Side-chain changes in a minibinder for UPF0316 protein A2W99_04955

The starting design is an 87-residue helical minibinder that lays its second and fourth helices against a largely helical surface of its target, UPF0316 protein A2W99_04955 from Bacteroidota.

Target sequence: MDFLSTIDTPLFNYLILPLLIFMARITDQTIGTLRLIYASKGYRYIAPVVGFFESFIWLTAISQIMKHLDNIYCYFAFAGGFAMGNFLGIYLEQKISIGVVMVRLFFQNYSHQLGEKLRSAGFGFTLFDGEGKEGAVKLLFSTINRRDLRKFITIVQEIHPNAFYTVEDVRQVKGNVFEKTKRGSIYSRLNPLNKKGA

Starting binder: SPIIEELRRLAKDAPTNEETFFEFLFLLRLSAYFTDLAEEVLAVGEEAYKNFEPGSPLAFVLALVIGDVALQAYQKRRYRELRRHHQ

This is the structural model for those sequences.
């Protein structure tokens, strides 16, 4: 059934079809960016399912361009939707605070050495004095990117191998507590490591 | 790689046969999206583009698909590097 191929009016060819292609490209590219974000976080079942729908949308759009090769509005819609979809995908990536966690550690014998190592690694934290059943305790709170959690815990365990800690996802972050950690990650990407990972 | 060889085989006839051209575009997209060969796939697409008449309709369509593949290759490398640092 080629219902769309039997519709050939100026309104369809020069307004409706380019608009549909534009919207399809926005959807395809925005979802594609989200797919890659979740794939990088290890959600392996979402990526193939989303990729199937992306490819189906893409196939429909490219098939229409192949049927209307002399319709320049379809080309502009395809390219424009690509550009806008990439813009929205990057915008959503920046807006979504993916991988932000709060680490809470509890110490009876806090070593000042830990604080110095955490600061030299670029982590911000807050110390509180508390009281427990067995005496004074120190509570260390740090809000970090999830991608840095393993590094953070490794540093803690070098000094306090039996430290009790909890990790909790943070829905919202206000403030710039992560600036040095993010710049450290950017440094790794801009440094000669890019040549190694190319 | 069998995928890269199939792409090169399709690329020979793609400028003159629209059915083969469509198969070439489809395989370019799928291989870039579902394999770790996205950069090699991009190179094949860019090489094949040279065989098309500049400014022709098929050249424009191929250029659009090459853009899709290029972005996919860039994004896969970017997120692979971010994932490595997380370990």
């Amino acid at each position: 059934m080629d219902f769309l191929s039997t519709i050939d009016t100026p309104l369809f060819n020069y307004l409706i079809l380019p608009l549909l292609i534009f919207m399809a490209r926005i959807t395809d590219q925005t979802i594609g960016t989200l797919r890659l974000i979740y794939a990088s976080k290890g959600y392996r079942y979402i990526a193939p399912v989303v990729g199937f729908f992306e490819s189906f949308i893409w196939l429909t759009a490219i098939s229409q361009i192949m049927k209307h090769l002399d319709n320049i509005y379809c080309y502009f819609a395809f390219a424009g939707g690509f550009a806008m979809g990439n813009f929205l995908g990057i915008y959503l990536e920046q807006k979504i605070s993916i991988g932000v966690v709060m680490v809470r550690l509890f110490f009876q014998n806090y070593s000042h050495q830990l604080g110095e190592k955490l600061r030299s690694a670029g982590f911000g934290f807050t110390l509180f004095d508390g009281e427990g059943k067995e005496g004074a305790v120190k509570l260390l709170f740090s809000t970090i990117n999830r991608r840095d959690l393993r590094k953070f815990i490794t540093i803690v365990q070098e000094i306090h191998p039996n430290a009790f800690y909890t990790v909790e996802d943070v829905r919202q972050v206000k403030g710039n507590v992560f600036e040095k950690t993010k710049r450290g990650s950017i440094y790794s990407r801009l440094n000669p490591l890019n040549k190694k990972g190319a | 790689s069998p995928i890269i060889e199939e792409l090169r085989r399709l690329a020979k006839d793609a400028p003159t046969n629209e059915e083969t051209f469509f198969e070439f575009l489809f395989l370019l997209r799928l291989s870039a999206y579902f394999t770790d060969l996205a950069e090699e796939v991009l190179a094949v697409g860019e090489e094949a583009y040279k065989n098309f008449e500049p400014g022709s309709p098929l050249a424009f369509v191929l250029a659009l698909v090459i853009g899709d593949v290029a972005l996919q290759a860039y994004q896969k490398r970017r997120y692979r590097e971010l994932r490595r640092h997380h370990q």

Nonpolar binder side chains cover the target's Trp58, Leu59, Ile62, Met66, Leu69, Phe78 and Phe82. Alongside them, binder residues Arg29, Asp68 and Arg78 form salt bridges with target Asp28, Arg25 and Glu93, respectively. All structures and binding outcomes here come from prediction rather than measurement. Each step modifies the current lead, meaning the best design so far, and is judged against it.

Step 1. Q72I/Q75S is predicted to weaken binding greatly. On binder helix 4, Gln72 hydrogen-bonds to target Arg35 and Gln75 rests against target Leu36. Isoleucine cannot make that bond and serine has less reach, but the variant has no reliable pose in which to check either explanation.

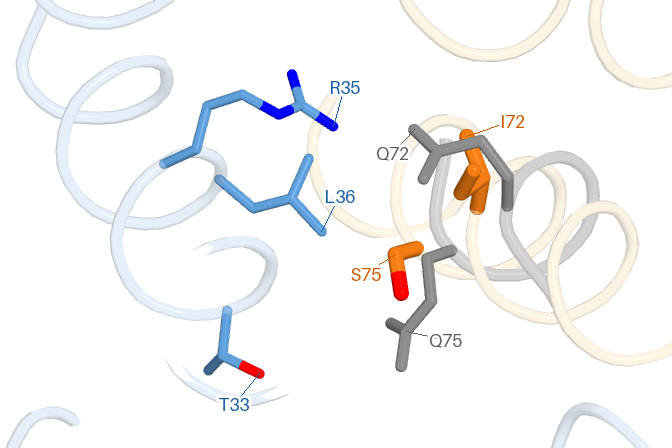
Q72I/Q75S near target Thr33, Arg35 and Leu36, with old side chains in gray, new ones in orange and target residues in blue. Here and below, any dashes link polar atoms that lie close in one sampled model; the text counts only contacts that most of the models share.

Step 2. With R29K/G45A, predicted binding is about on par with the current lead. Lysine at binder position 29, on helix 2, still lies against target Trp58 and near the like-charged Arg25, but lacks arginine's salt bridge to Asp28, so that bridge appears dispensable. Binder position 45 is off the interface, while Phe22 gains a contact with target Ser63.

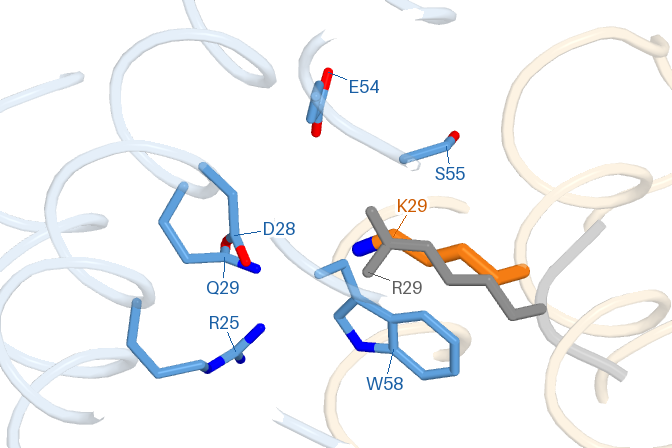
R29K beside target Arg25, Asp28, Glu54 and Trp58.

Step 3. Relative to the current lead, R29W/G67V seems to strongly disfavor complex formation in the model. Tryptophan puts a large, rigid ring where flexible Arg29 lies on target Trp58, and valine adds bulk where binder Gly67 only grazes target Phe82. Either could crowd the interface, though no dependable pose emerges to show it.

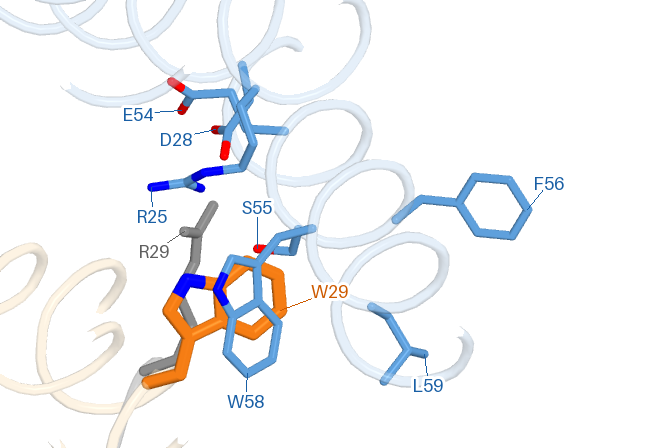
R29W laid onto the earlier design's pose, with target Arg25, Asp28, Ser55 and Trp58.

Step 4. Per the model, binding after I3V/V41I moves neither up nor down appreciably. These conservative changes, on binder helices 1 and 3, involve no steady target contact before or after.

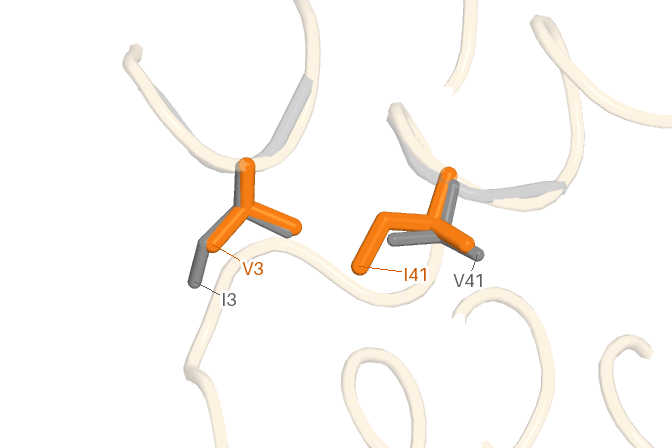
I3V/V41I, with the old binder laid onto the new pose and no target residue near enough to draw.

Step 5. The F34V/L71F/R77W variant is expected to bind about as tightly as the current lead. Valine gives up the contact of binder Phe34 with target Gly51, phenylalanine at 71 covers target Phe82 and Asn86 as leucine does, and position 77 stays out of contact. The larger ring at 71 appears tolerated, without evident benefit.

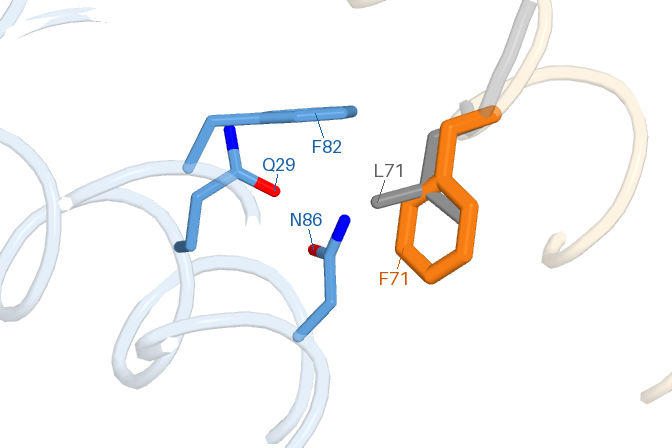
L71F with target Gln29, Phe82 and Asn86.

Step 6. D68N/E81I sharply weakens predicted binding. Binder Asp68, on helix 4, forms a salt bridge with target Arg25, hydrogen-bonds to Trp58 and touches Phe82, whereas binder Glu81 has no steady partner. Asparagine keeps roughly the shape of aspartate without its charge, making the lost charge the likeliest cause. However, the change is not tested alone, and the variant cannot be placed reliably.

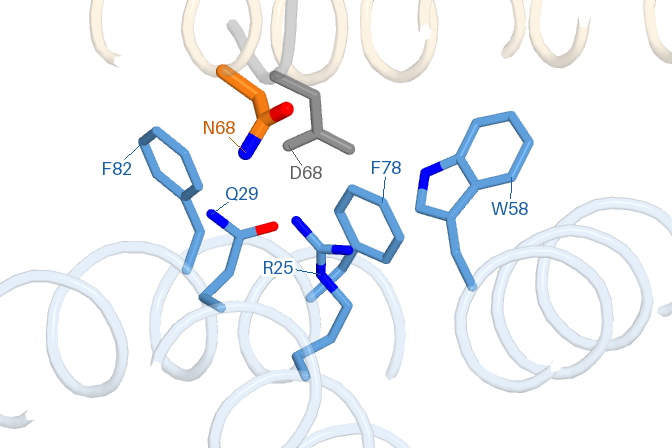
D68N among target Arg25, Trp58, Phe78 and Phe82.

Step 7. For Q72N/R84Q, computed binding is roughly level with the current lead. The shorter Asn72 loses the hydrogen bond to target Arg35 and only brushes Arg35 and Leu36, while binder position 84 makes no lasting contact. Loss of that hydrogen bond alone is therefore unlikely to explain step 1. The starting design remains the lead.

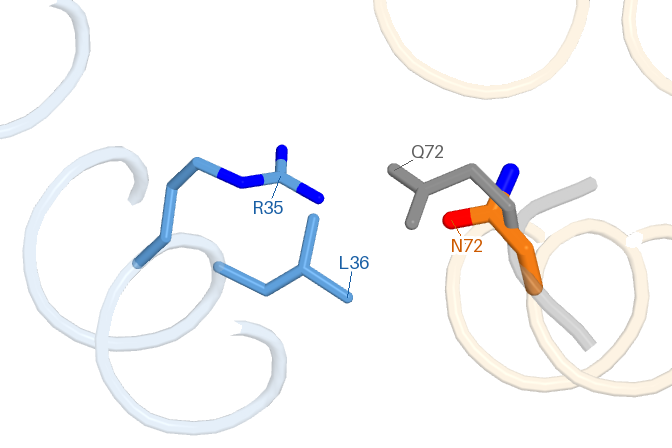
Q72N next to target Arg35 and Leu36.

Step 8. Relative to the current lead, R29Y/Q72E is predicted to favor complex formation, and both changes are carried forward. Binder Glu72 turns the hydrogen bond with target Arg35 into a salt bridge and, like binder Lys76, now leans on target Leu36. Binder Tyr29 gives up the bridge to target Asp28, but removes a positive charge near Arg25 and lies against Ser55 and Trp58. Better charge matching is a plausible reason, though neither change can take sole credit.

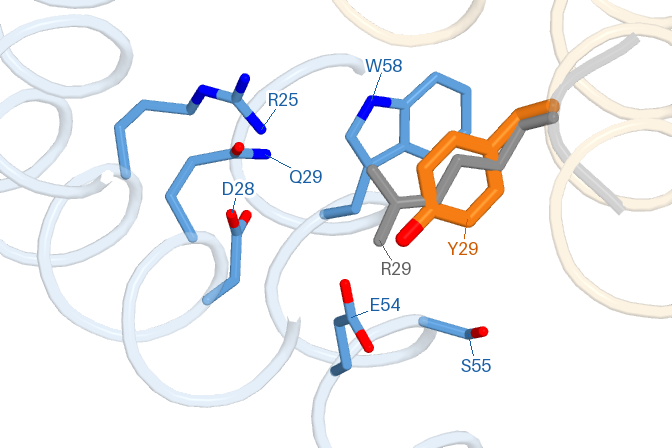
R29Y with target Arg25, Asp28, Ser55 and Trp58.

Step 9. Per the model, binding after V65L/D68V moves steeply downward, and no trustworthy pose remains. Valine at binder position 68 can form neither the salt bridge to target Arg25 nor the hydrogen bond to Trp58. Leucine also enlarges binder position 65, which rests on the same tryptophan. Together with step 6, this suggests that Asp68 is an anchor.

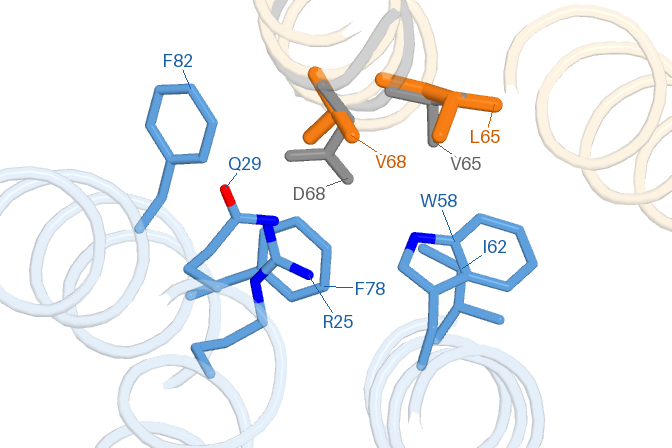
V65L/D68V laid onto the earlier design's pose, near target Arg25, Trp58, Ile62 and Phe82.

Step 10. The Y29R/Y33K/P57L variant is predicted to bind less tightly than the current lead. Binder Arg29 bridges to target Asp28 and Glu54 but sits near Arg25. Lys33, replacing a helix 2 tyrosine that lies on target Arg35 and Glu54, pairs with the glutamate but brings its charge close to the arginine. Binder Leu57 adds target Tyr75 to its Leu69 contact, and binder Glu72 now lies near target Glu54. The like-charge pairs may outweigh the new salt bridges, or losing the proline may carry its own cost.

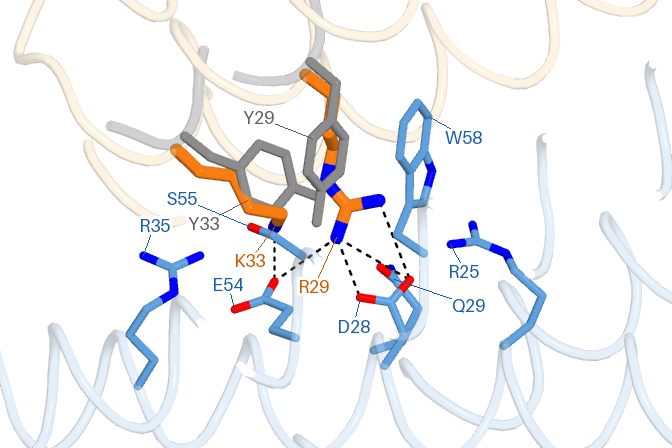
Y29R/Y33K amid target Arg25, Asp28, Arg35, Glu54 and Trp58.

Step 11. P57I/R83Q greatly weakens modelled binding. In the lead, binder Pro57, early in helix 4, touches target Leu69, and Arg83, near the far end, makes a backbone hydrogen bond with target Arg171. These contacts do not explain so large a drop, and the variant's pose is uncertain. Both variants lacking Pro57 fare worse, hinting that proline suits this spot.

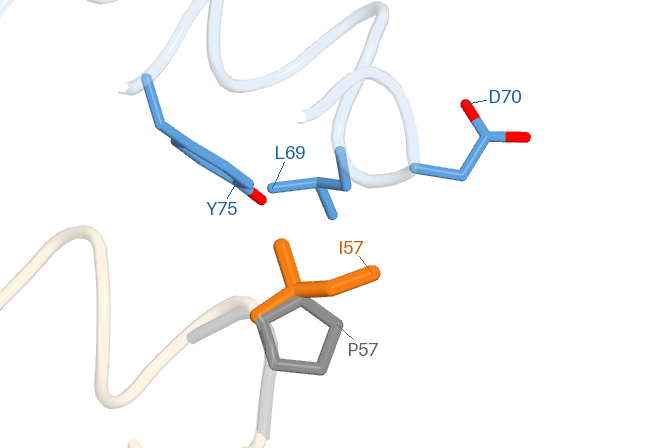
P57I laid onto the earlier design's pose, beside target Leu69, Asp70 and Tyr75.

Step 12. With F26V/Y33M, predicted binding is far tighter than in the current lead, and this variant takes over. Both changes replace aromatic rings on binder helix 2. Val26 keeps the contact with target Leu59, while Met33 retains target Arg35 and Glu54 and also reaches Gly51. Binder Phe22 and Tyr29 lose their contacts with target Leu59 and Ser55, respectively. Slimmer side chains may let the helix seat better, although the share of each change is unknown.

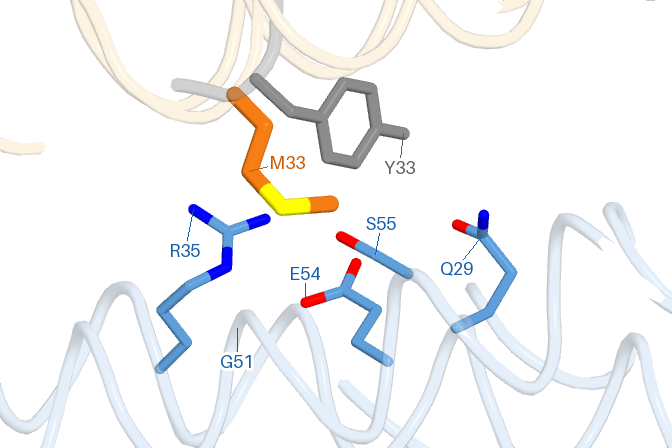
Y33M with target Arg35, Gly51, Glu54 and Ser55.

Step 13. Relative to the current lead, E18N/K76Q seems to leave predicted complex formation essentially unaffected. Binder position 18 only skims target Met66 and Leu69 with either side chain. Gln76 touches target Leu36 more lightly than lysine does, and binder Met33 picks up target Ser55. The changes are not kept.

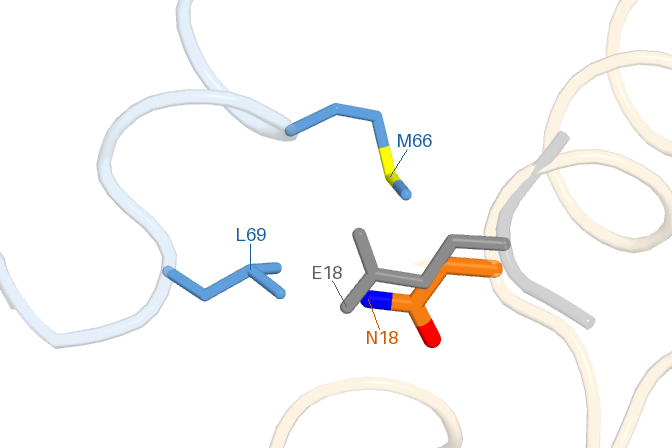
E18N near target Met66 and Leu69.

Step 14. Per the model, binding after Y49L/R83A stays about level, so the lead stands. Binder position 49, on helix 3, is off the interface. Alanine removes the contacts of binder Arg83 with target Ser40 and Arg171, along with a likely repulsion from the latter. Arg83 thus looks dispensable here, which points tentatively to P57I as the trouble in step 11.

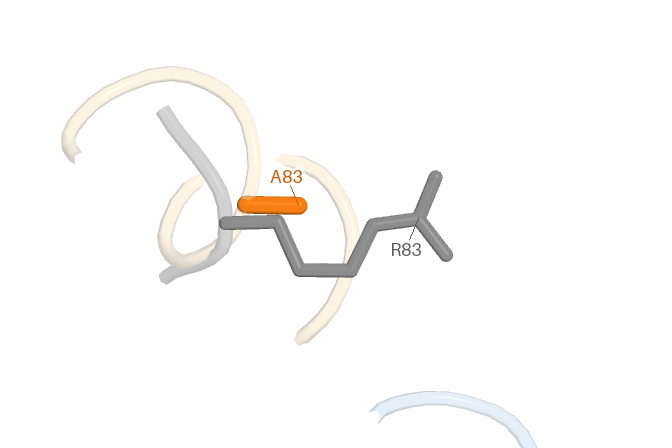
R83A, with the old binder laid onto the new pose and no target residue close enough to show.

Step 15. The E18K/Y29K/F60I variant is predicted to bind more tightly than the current lead, and replaces it. Binder Lys18, on helix 2, lies along target Met66 and Leu69, which glutamate scarcely reaches, and hydrogen-bonds to the Met66 backbone. Ile60, on helix 4, meets target Tyr75, whereas phenylalanine has no steady contact. Binder Lys29 stays on target Trp58, but loses the hydrogen bond that tyrosine makes to Glu54 and sits near Arg25. Binder Lys76 likewise comes close to target Arg35. The gain plausibly comes from positions 18 and 60, though neither is isolated.

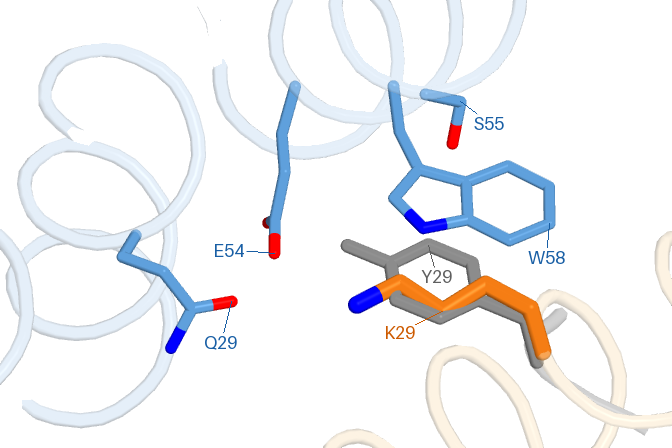
Y29K beside target Gln29, Glu54, Ser55 and Trp58.

Step 16. With E72K/Q75K, computed binding is looser than in the current lead, and the changes are dropped. Binder Glu72 pairs with target Arg35 while lying near Glu54. Lysine reverses this, pairing with Glu54 and facing the like charge of Arg35. Binder Lys75 keeps target Leu36 and adds a hydrogen bond to Asn86, while binder Met33 and Lys76 no longer sit close to Arg35. The result suggests that Arg35 is the better partner for position 72.

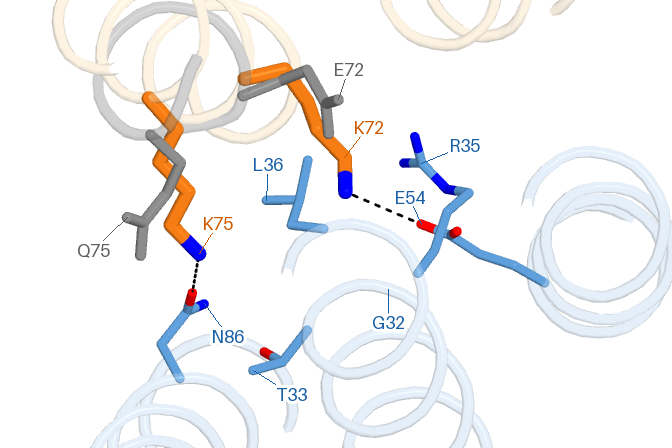
E72K/Q75K with target Arg35, Leu36, Glu54 and Asn86.

The best design overall is that of step 15, which differs from the start by E18K/F26V/R29K/Y33M/F60I/Q72E. It is predicted to bind far better than the start, with a confidently modelled interface.

Final binder: SPIIEELRRLAKDAPTNKETFFEFLVLLKLSAMFTDLAEEVLAVGEEAYKNFEPGSPLAIVLALVIGDVALEAYQKRRYRELRRHHQ

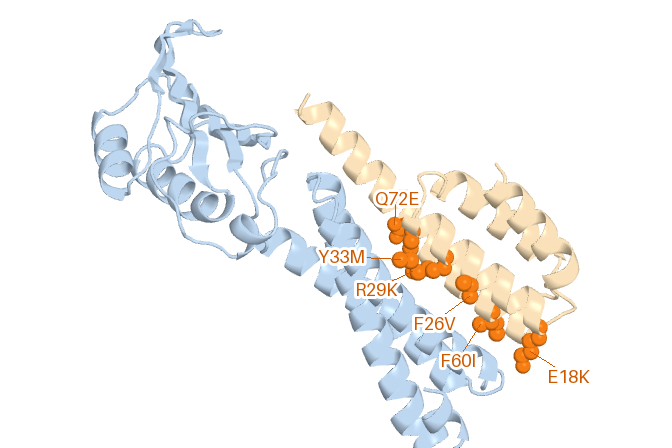
The whole final complex, with the target in pale blue, the binder in pale orange and side chains that differ from the start as orange spheres.

Against this target, the predictions favor a broad nonpolar face with a few well-placed charges. On binder helix 4, acidic Asp68 and Glu72 pair with target Arg25 and Arg35, and Arg78 pairs with Glu93. The binder's Pro57, Ile60, Val61, Leu64, Val65, Leu71, Gln75 and Tyr79 supply the surrounding packing. On helix 2, Phe21 and Phe22 cover target Met66, and the favored combination has a small hydrophobic residue at 26, a flexible one at 33 and a lysine at 18 that reaches the target backbone. Position 29 accepts lysine or tyrosine against target Trp58.

The predictions disfavor variants that remove the charge at binder position 68, replace Pro57, or add bulk at 29 and 67 together. They also disfavor those with lysine at 33 or 72, beside target Arg35, or with isoleucine at 72 and serine at 75. Because the changes come in groups, each preference at a single position remains an inference.